A binder for this site on the DUF933 domain-containing protein from an unclassified Thermotoga faces a mixed chemical problem. Hydrophobic side chains sit on strands beside charged ones, backbone groups offer hydrogen bonds, and a nearby helix presents lysine and arginine. Covering such a surface displaces water, so the polar groups that end up buried need new partners.

The target sequence: MKLEEELKFLPEEEAEVFRREYNLFGDKRKEFFEKVLKLLNLIRFLTATQNEARSWTIKKGSTAYEAAGLIHSDIQKGFIKVEVIPFERYVEFGSLKKAREAGAVETHGKDYIVREGDVIHFLFRA

The starting binder, a nanobody: EVQLVESGGGLVQAGGSLRLSCVASGITDGLEYMAWYRQPPGNERDWVATIDDDGTDYADSVKGRFTVSRDNAKNTLYLQMNSLEPEDTATYYCWDNYNGIWGQGTLVTVSS

The predicted pose of the binder on its target:
Amino acid sequence: MKLEEELKFLPEEEAEVFRREYNLFGDKRKEFFEKVLKLLNLIRFLTATQNEARSWTIKKGSTAYEAAGLIHSDIQKGFIKVEVIPFERYVEFGSLKKAREAGAVETHGKDYIVREGDVIHFLFRA
Amino acid sequence: EVQLVESGGGLVQAGGSLRLSCVASGITDGLEYMAWYRQPPGNERDWVATIDDDGTDYADSVKGRFTVSRDNAKNTLYLQMNSLEPEDTATYYCWDNYNGIWGQGTLVTVSS
Repeated sequence: MKLEEELKFLPEEEAEVFRREYNLFGDKRKEFFEKVLKLLNLIRFLTATQNEARSWTIKKGSTAYEAAGLIHSDIQKGFIKVEVIPFERYVEFGSLKKAREAGAVETHGKDYIVREGDVIHFLFRA
Repeated sequence: EVQLVESGGGLVQAGGSLRLSCVASGITDGLEYMAWYRQPPGNERDWVATIDDDGTDYADSVKGRFTVSRDNAKNTLYLQMNSLEPEDTATYYCWDNYNGIWGQGTLVTVSS
């Protein structure tokens, strides 16, 4: 497992927390969480700023509009659009800006169905 | 870490012009999704203008008079305000959508 390849774009403090969880519980805990999410019909998506990334859990089949509301009602109220890229592709580029310059970012409206592993940037009128 | 500092506000007569600047520090990805808002005295904060990769957009009350632009080499967002009216009197704020950060604001007063 190449954990460091998955963590390289995260802020160092958050990456260290994730390393500690991985080392303490190993692959079995990761597999357990994935099975629980499937049983509960849940998926994960991520948001990232320059200094941090966060994961969010939402019901499979949820729209970008619903995902915005999970994060904050102001984002939902002022919703404009989302920029989306799969996590694996995001890691290849190292930032949303670089991914966009390479043409790897999808732009979608509020009805977009969120996928497992999406990295999403919400544009909204604050 | 990321900070936005507005400047260029002041007192100006109706019909005059001002150029506001918003300098970002601590930015590594540039100014991709930026906006200007304003808060008139005693009122709520209102959207003024947005700039992103798709272009610019403006509130109806400022279209044709205000122009938003950016200089990514200087990490600076600009608002050129022409044909100013007393109702443009407000504290003007810049907004970085990517990082979720407001500036401190710069006061613009337009006298009749």

All structures and outcomes here were computed, with each verdict resting on a predicted interface rather than a laboratory measurement. Residues are numbered sequentially along each chain, not by an antibody scheme.

In the starting model, the nanobody's first binding loop, CDR1, reached from target Gln50 to target Arg100. CDR2 offered acidic side chains to target Lys81 and Arg100, while CDR3 lay against the target strand running from His121 to Phe124. Framework aromatics covered the target's tail. A script chose the edits, applying each set to the best design so far.

## Candidate 1: Position 33

The binder edit Tyr33→Arg was predicted to impair binding severely. This CDR1 tyrosine had hydrogen-bonded to target Glu83 and Arg100 and rested against His121 and Leu123. Arginine might pair with the glutamate, but it removes the ring and brings positive charge near target Arg100. The variant could not be placed reliably, so those explanations are inferences.

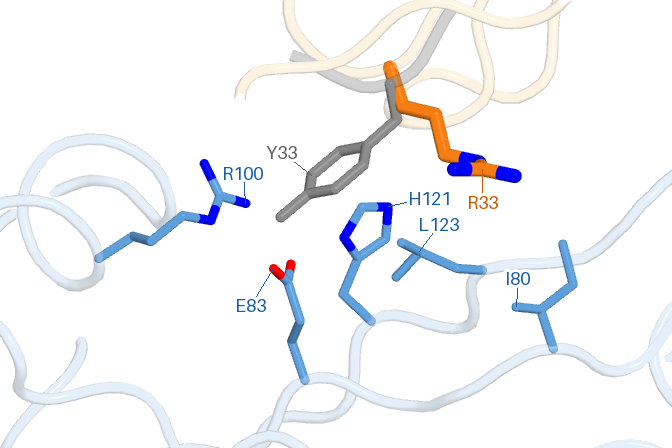
Binder Tyr33→Arg, with the old side chain in gray, the new one in orange, and target residues including Glu83, Arg100 and His121 in blue. These views use one predicted model apiece and draw its polar contacts as dashes; the text follows the consensus of the predictions, so the two can differ.

## Candidate 2: Positions 32 and 97

With Glu32→Ile + Asn97→Tyr, the modelled interface deteriorated sharply. Binder Glu32 had formed a salt bridge with target Arg100, and binder Asn97 in CDR3 had hydrogen-bonded to target His121 and the backbone of Phe122 and Phe124. Losing either the charge or the compact amide could explain why no dependable pose emerged.

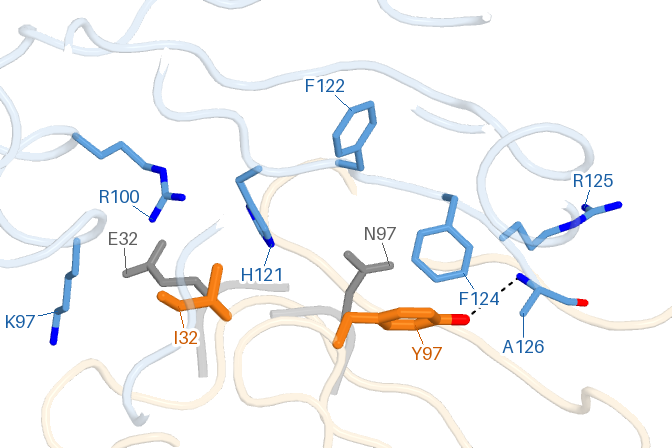
Binder Glu32→Ile + Asn97→Tyr near target Lys97, Arg100, His121 and Phe124.

## Candidate 3: Positions 27 and 97

Ile27→Asn + Asn97→Phe was predicted to bind far worse, and its placement was uncertain. Binder Ile27 had only grazed target Gln50, which makes the second edit the likelier cause. A phenylalanine side chain cannot supply the hydrogen bonds that asparagine made to the target's backbone.

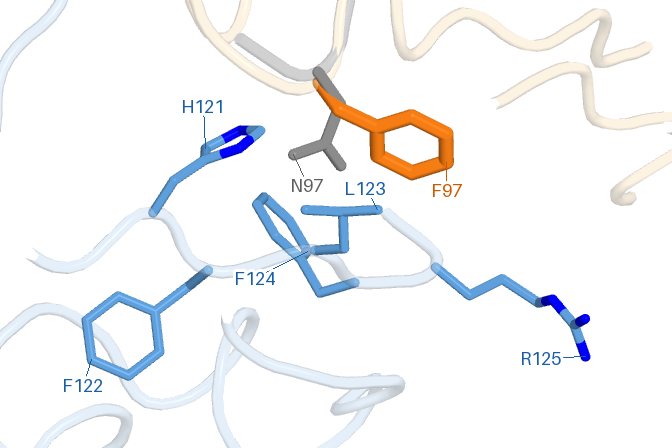
Binder Asn97→Phe, superimposed on the earlier pose, beside target His121 through Arg125.

## Candidate 4: Positions 29, 32 and 99

The combination Asp29→Pro + Glu32→Phe + Asn99→Lys was predicted to be highly damaging. Binder Asp29 had leaned on target Lys97, Glu32 had paired with target Arg100, and Asn99 had bonded to the backbone of target Gln50. Removing acids beside a basic helix was plausibly costly, and proline may have constrained CDR1. With no trustworthy new pose, these possibilities stayed open.

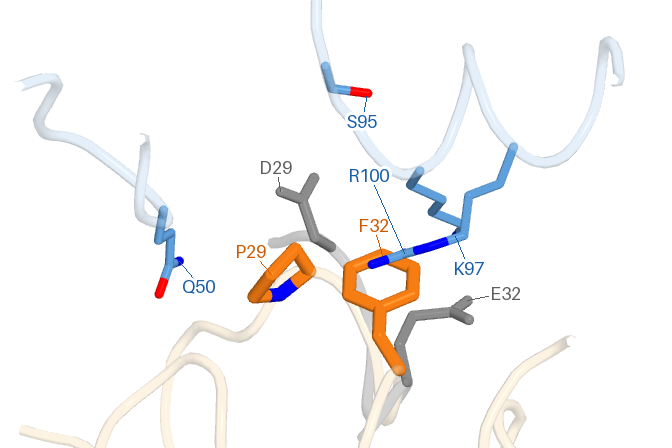
Binder Asp29→Pro + Glu32→Phe with target Gln50, Ser95, Lys97 and Arg100.

## Candidate 5: Positions 33 and 98

Predicted binding was much worse after Tyr33→Lys + Tyr98→Gln. Both binder rings had touched target His121, with Tyr98 also covering target Thr49 and Gln50. Flexible polar chains probably replaced those flat surfaces poorly, although the model gave no clear arrangement to inspect.

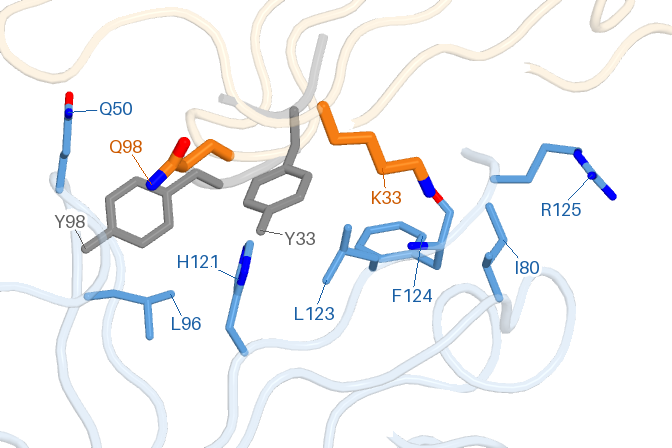
Binder Tyr33→Lys + Tyr98→Gln among target Gln50, Leu96, His121 and Leu123.

## Candidate 6: Position 33

Tyr33→Met alone made the modelled interface deteriorate badly, leaving the binder's position unresolved. Methionine is uncharged and could in principle suit target Leu123, but it lacks tyrosine's ring and the hydroxyl suited to target Glu83 and Arg100. Hydrophobic character by itself seemed insufficient here.

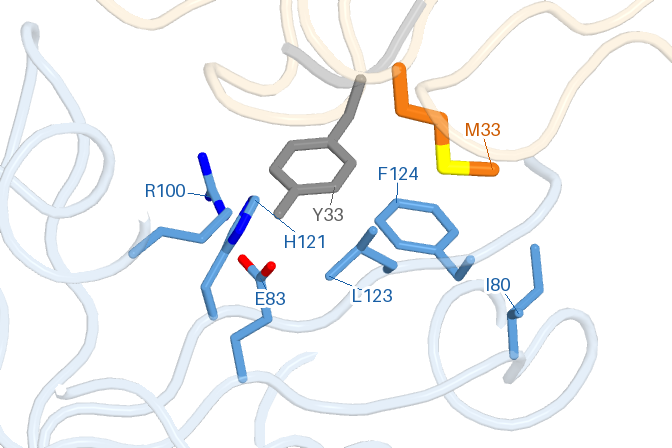
Binder Tyr33→Met facing target Glu83, Arg100, His121 and Leu123.

## Candidate 7: Positions 28, 33 and 52

Thr28→Ile + Tyr33→Lys + Asp52→Ser was predicted to impair binding greatly. Binder Thr28 had hydrogen-bonded to target Gln50, and binder Asp52 had formed a salt bridge with target Lys81. No reliable complex emerged. Given the earlier single edits, losing the tyrosine may have been enough, so little could be learned about the other positions.

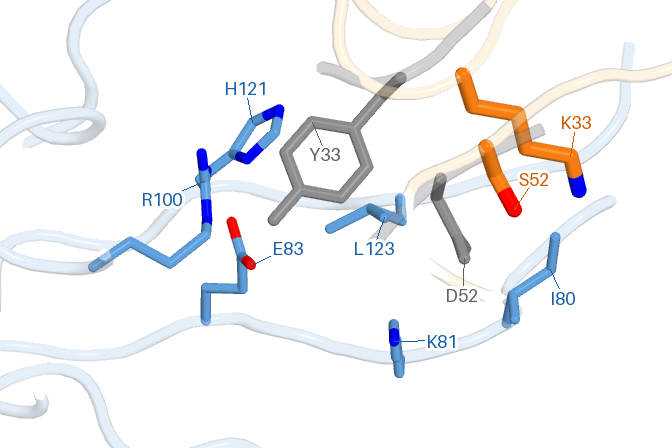
Binder Tyr33→Lys + Asp52→Ser near target Lys81, Glu83 and Arg100.

## Candidate 8: Positions 33, 54 and 95

The candidate carrying Tyr33→Ser + Asp54→Ser + Trp95→Val was predicted to bind much worse. Serine kept a hydroxyl at binder position 33, but with far less reach. The other edits removed an acid paired with target Lys81 and a broad ring lying against target Phe124 and Ala126. The smaller side chains may have left gaps, though the pose was too uncertain to tell.

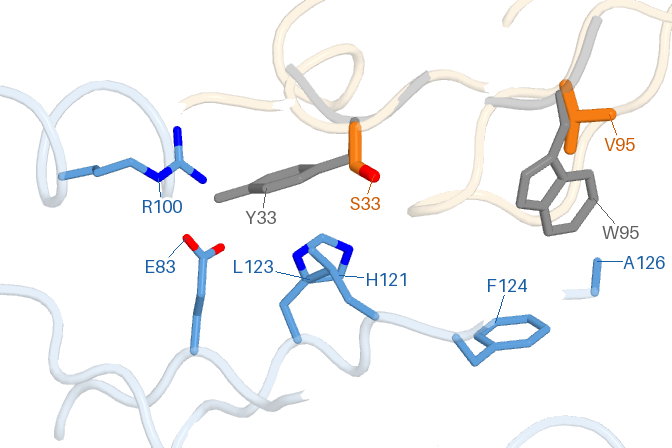
Binder Tyr33→Ser + Trp95→Val, overlaid on the earlier pose, with target Glu83, Arg100, Phe124 and Ala126.

## Candidate 9: Positions 97 and 99

In CDR3, Asn97→His + Asn99→Phe was predicted to be very damaging. Both binder asparagines had hydrogen-bonded to the target's backbone, the first along the strand and the second at Gln50. Histidine can also form hydrogen bonds, but with different geometry, while phenylalanine's side chain cannot. Either change might account for the lack of a settled pose.

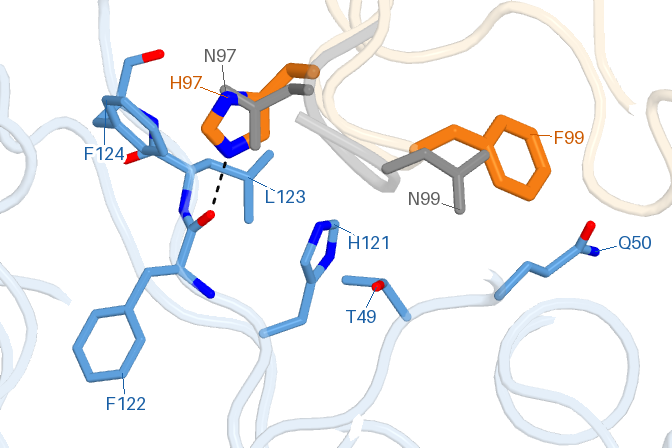
Binder Asn97→His + Asn99→Phe beside target Thr49, Gln50 and His121 through Phe124.

## Candidate 10: Positions 53 and 57

The modelled interface deteriorated steeply with Asp53→Gln + Asp57→Gly in CDR2. Binder Asp53 had formed a salt bridge with target Arg100, whereas Asp57 had merely brushed target Arg125. Glutamine may have offered too little in exchange for that pairing, or glycine may have loosened the loop. There was no credible pose to distinguish them.

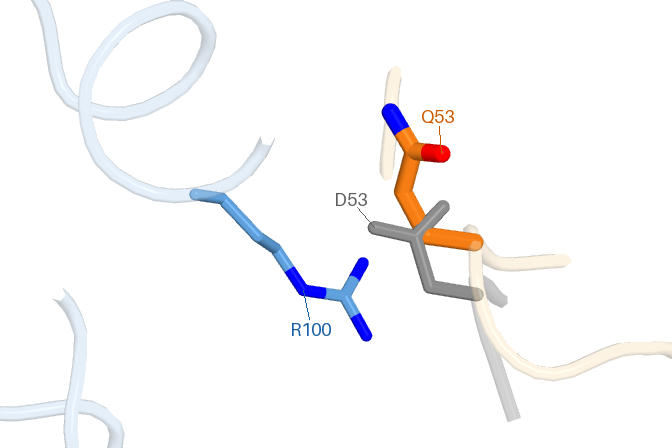
Binder Asp53→Gln next to target Arg100.

## Candidate 11: Positions 52 and 97

Asp52→Glu + Asn97→Asp was predicted to bind worse. Binder Glu52 kept the salt bridge to target Lys81, but neighbouring binder Asp54 lost its own. Binder Asp97 still bonded to target His121 and now touched Leu123, yet gave up the bonds to the backbone of target Phe122 and Phe124.

Aspartate has nearly the shape of asparagine but lacks the amide NH₂ that can donate to backbone carbonyls. That offers a likely explanation, though the paired edit prevents a firm one.

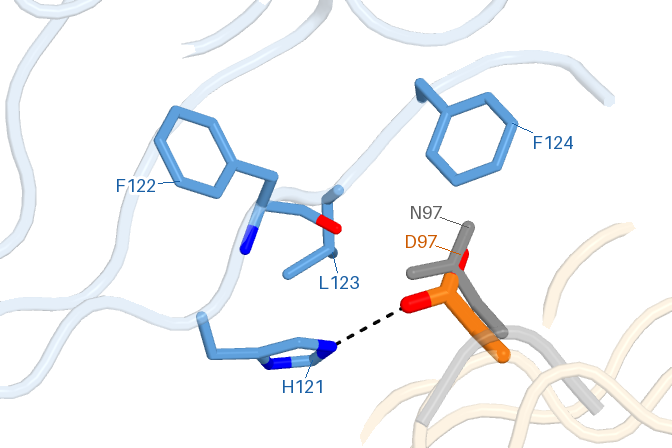
Binder Asn97→Asp against target His121, Phe122, Leu123 and Phe124.

## Candidate 12: Positions 28, 33 and 97

Together, Thr28→Asp + Tyr33→Asp + Asn97→Gln were predicted to impair binding drastically. The edits altered a partner of target Gln50, put an acid where the ring had met target Glu83, and lengthened the amide facing the target strand. Charge repulsion and a misplaced amide were both plausible, but the binder could not be positioned with confidence. The starting nanobody remained the best design so far.

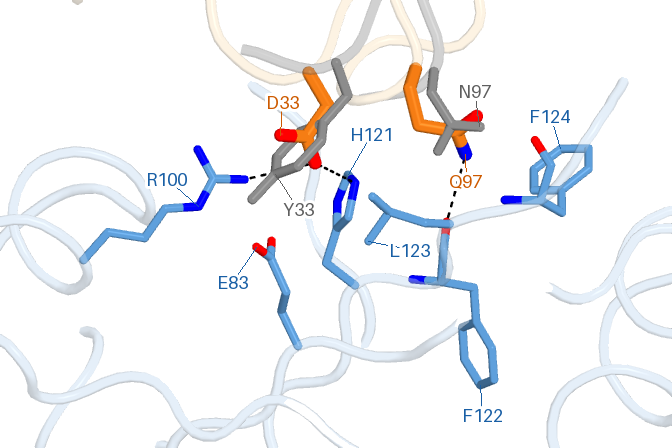
Binder Tyr33→Asp + Asn97→Gln with target Glu83, Arg100 and His121 through Phe124.

## Candidate 13: Position 32

Glu32→Asp was predicted to improve binding, and this candidate became the best design so far. The shorter acid kept the salt bridge to target Arg100 while no longer packing against it. Elsewhere in CDR1, binder Asp29 gained a hydrogen bond to target Ser95 and a salt bridge to target Lys98, and the backbone of binder Leu31 bonded to target Lys97.

Binder Tyr33 lost its hydrogen bond to target Arg100. On balance, removing a methylene while keeping the charge seems to have let the loop settle better against the helix.

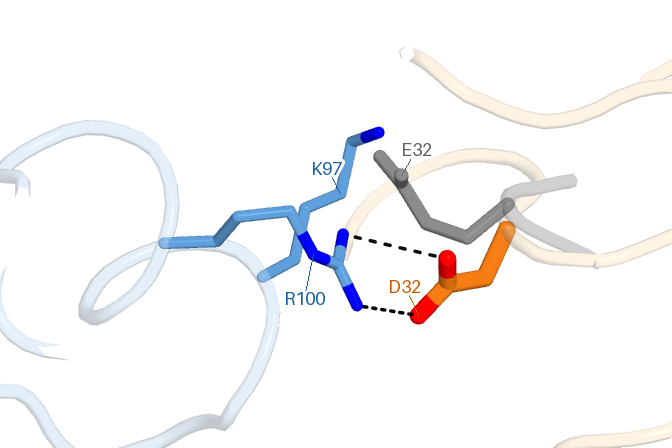
Binder Glu32→Asp beside target Lys97 and Arg100.

## Candidate 14: Positions 27 and 100

With Ile27→Tyr + Gly100→Ile, the modelled interface improved, and both edits were carried forward alongside Asp32. Binder position 27 only skimmed target Gln50 before and after. In CDR3, binder Gly100 had made no consistent contact, whereas isoleucine packed against target Phe124. This added hydrophobic contact is the more apparent explanation, although neither edit was tried alone.

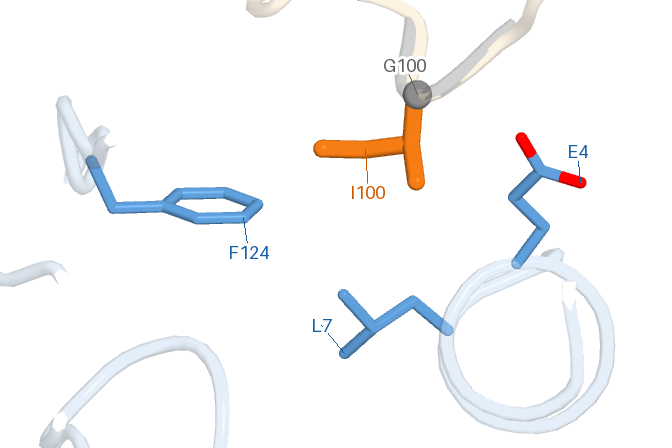
Binder Gly100→Ile near target Glu4, Leu7 and Phe124, with the old binder superimposed on the new pose.

## Candidate 15: Positions 29, 53 and 98

Asp29→Glu + Asp53→Tyr + Tyr98→Phe was predicted to be advantageous, and all three edits joined the best design so far. By this stage, binder Asp53 had only marginal contact with target Lys97 and Arg100. Tyrosine there hydrogen-bonded to target Glu83 and lay against both Glu83 and Arg100, a reasonable fit because aromatic rings pair well with arginine's flat, charged end.

Binder Phe98 kept the contacts with target Thr49, Gln50 and Leu96 and added His121. Binder Glu29 still met target Ser95 and Lys97 but lacked the salt bridge to Lys98.

The neighbours adjusted too. Binder Asp32 gained a salt bridge to target Lys97 as binder Leu31 lost its backbone bond there. Binder Tyr33 reached target Leu96 and traded packing against target Arg100 for a hydrogen bond. No single edit can be credited with the gain.

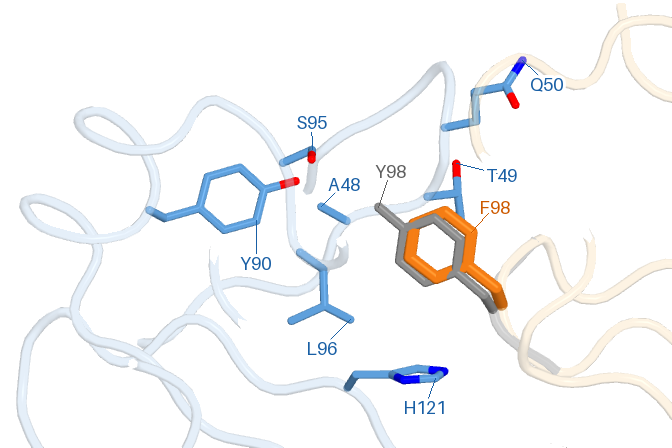
Binder Tyr98→Phe among target Thr49, Gln50, Leu96 and His121.

## Candidate 16: Position 33

After Tyr33→Gln, the nanobody was predicted to bind worse. Glutamine hydrogen-bonded to target Glu83 and His121 and touched Leu123, but lost tyrosine's bond to target Arg100 and its packing against Glu83, Leu96 and His121. The salt bridge from binder Asp32 to target Lys97 also disappeared, as did the backbone bond from binder Asn97 to target His121. Polar contacts apparently could not make up for the ring.

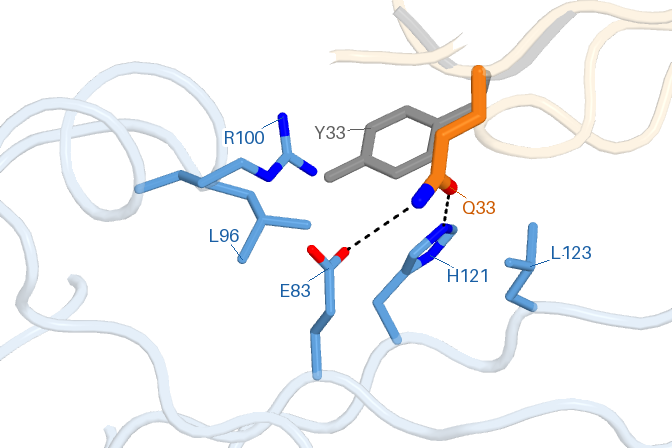
Binder Tyr33→Gln with target Glu83, Leu96, Arg100, His121 and Leu123.

## Candidate 17: Positions 33 and 53

Tyr33→Val + Tyr53→Lys was predicted to be damaging. Valine retained contact only with target Leu123 and lysine only with target Arg100, so neither hydrogen-bonded to target Glu83. Binder Asp32 now sat near that like-charged glutamate and lost its salt bridge to target Lys97. The tyrosines seem to have suited this patch of mixed charge by offering hydroxyls and broad surfaces while staying neutral.

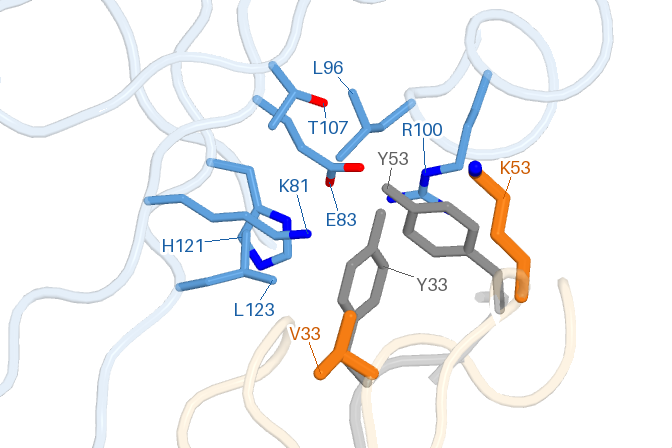
Binder Tyr33→Val + Tyr53→Lys around target Glu83, Arg100 and Leu123.

## Candidate 18: Positions 53 and 97

On introducing Tyr53→Phe + Asn97→Lys, the modelled interface deteriorated severely, and no convincing pose remained. Phenylalanine removed the hydroxyl available to target Glu83, while lysine put a long, charged chain where the amide had met the target's backbone. Earlier results at binder position 97 cast suspicion on the lysine, but the hydroxyl's value was not isolated.

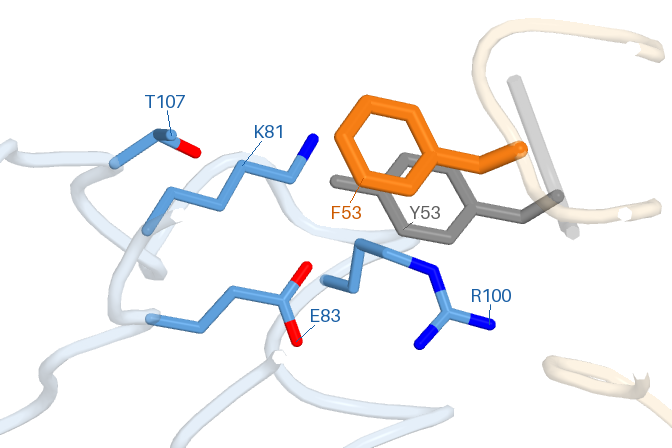
Binder Tyr53→Phe, placed on the earlier pose, near target Lys81, Glu83, Arg100 and Thr107.

## Candidate 19: Positions 27, 28 and 95

Tyr27→Thr + Thr28→Leu + Trp95→Lys was predicted to bind far worse. Binder Tyr27 had made little contact, but Thr28 had held target Gln50 through both backbone and side chain, and Trp95 had covered target Phe124 and Ala126. Losing threonine's hydroxyl or replacing the large ring with a charge could each be responsible, and the uncertain pose did not settle which.

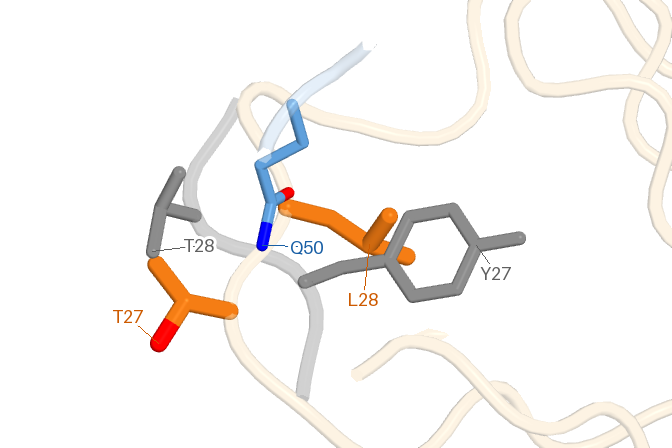
Binder Tyr27→Thr + Thr28→Leu, overlaid on the earlier pose, beside target Gln50.

## What the predictions favor

Candidate 15 was the best design overall, with a confidently modelled interface and far better predicted binding than the starting nanobody. It carried Ile27→Tyr + Asp29→Glu + Glu32→Asp + Asp53→Tyr + Tyr98→Phe + Gly100→Ile.

Its sequence: EVQLVESGGGLVQAGGSLRLSCVASGYTEGLDYMAWYRQPPGNERDWVATIDYDGTDYADSVKGRFTVSRDNAKNTLYLQMNSLEPEDTATYYCWDNFNIIWGQGTLVTVSS

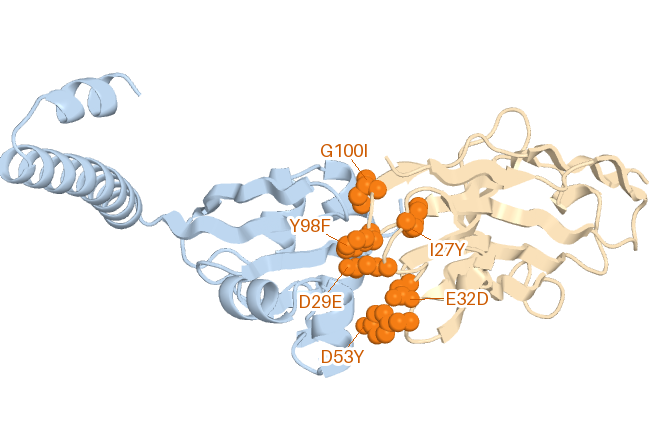
The final complex, with the target in pale blue, the binder in pale orange, and side chains that differ from the start as orange spheres.

At the centre of the interface, the predictions favor binder Tyr33 and Asn97. The tyrosine combines packing against target His121 and Leu123 with hydrogen bonds to Glu83 and Arg100. The asparagine offers a compact donor to the target strand's backbone. Every replacement of either fared worse, although Asn97 was never edited alone.

Facing the target's basic helix, they favor a short acid at binder position 32, the only gain traced to a single edit. With support only from combined edits, they also favor binder Tyr53 against target Glu83 and Arg100, an aromatic ring at binder position 98, and a hydrophobic side chain at binder position 100 against target Phe124. Around the rim, binder Gly26, Thr28 and Asn99 hydrogen-bond to target Gln50, while binder Tyr37, Trp47, Trp95 and Trp102 cover the target's last residues.

The changes to avoid, on these predictions, are trading binder Tyr33 or Trp95 for a small or flexible side chain, removing the charge at binder position 32, and altering the length or hydrogen-bonding pattern of binder Asn97.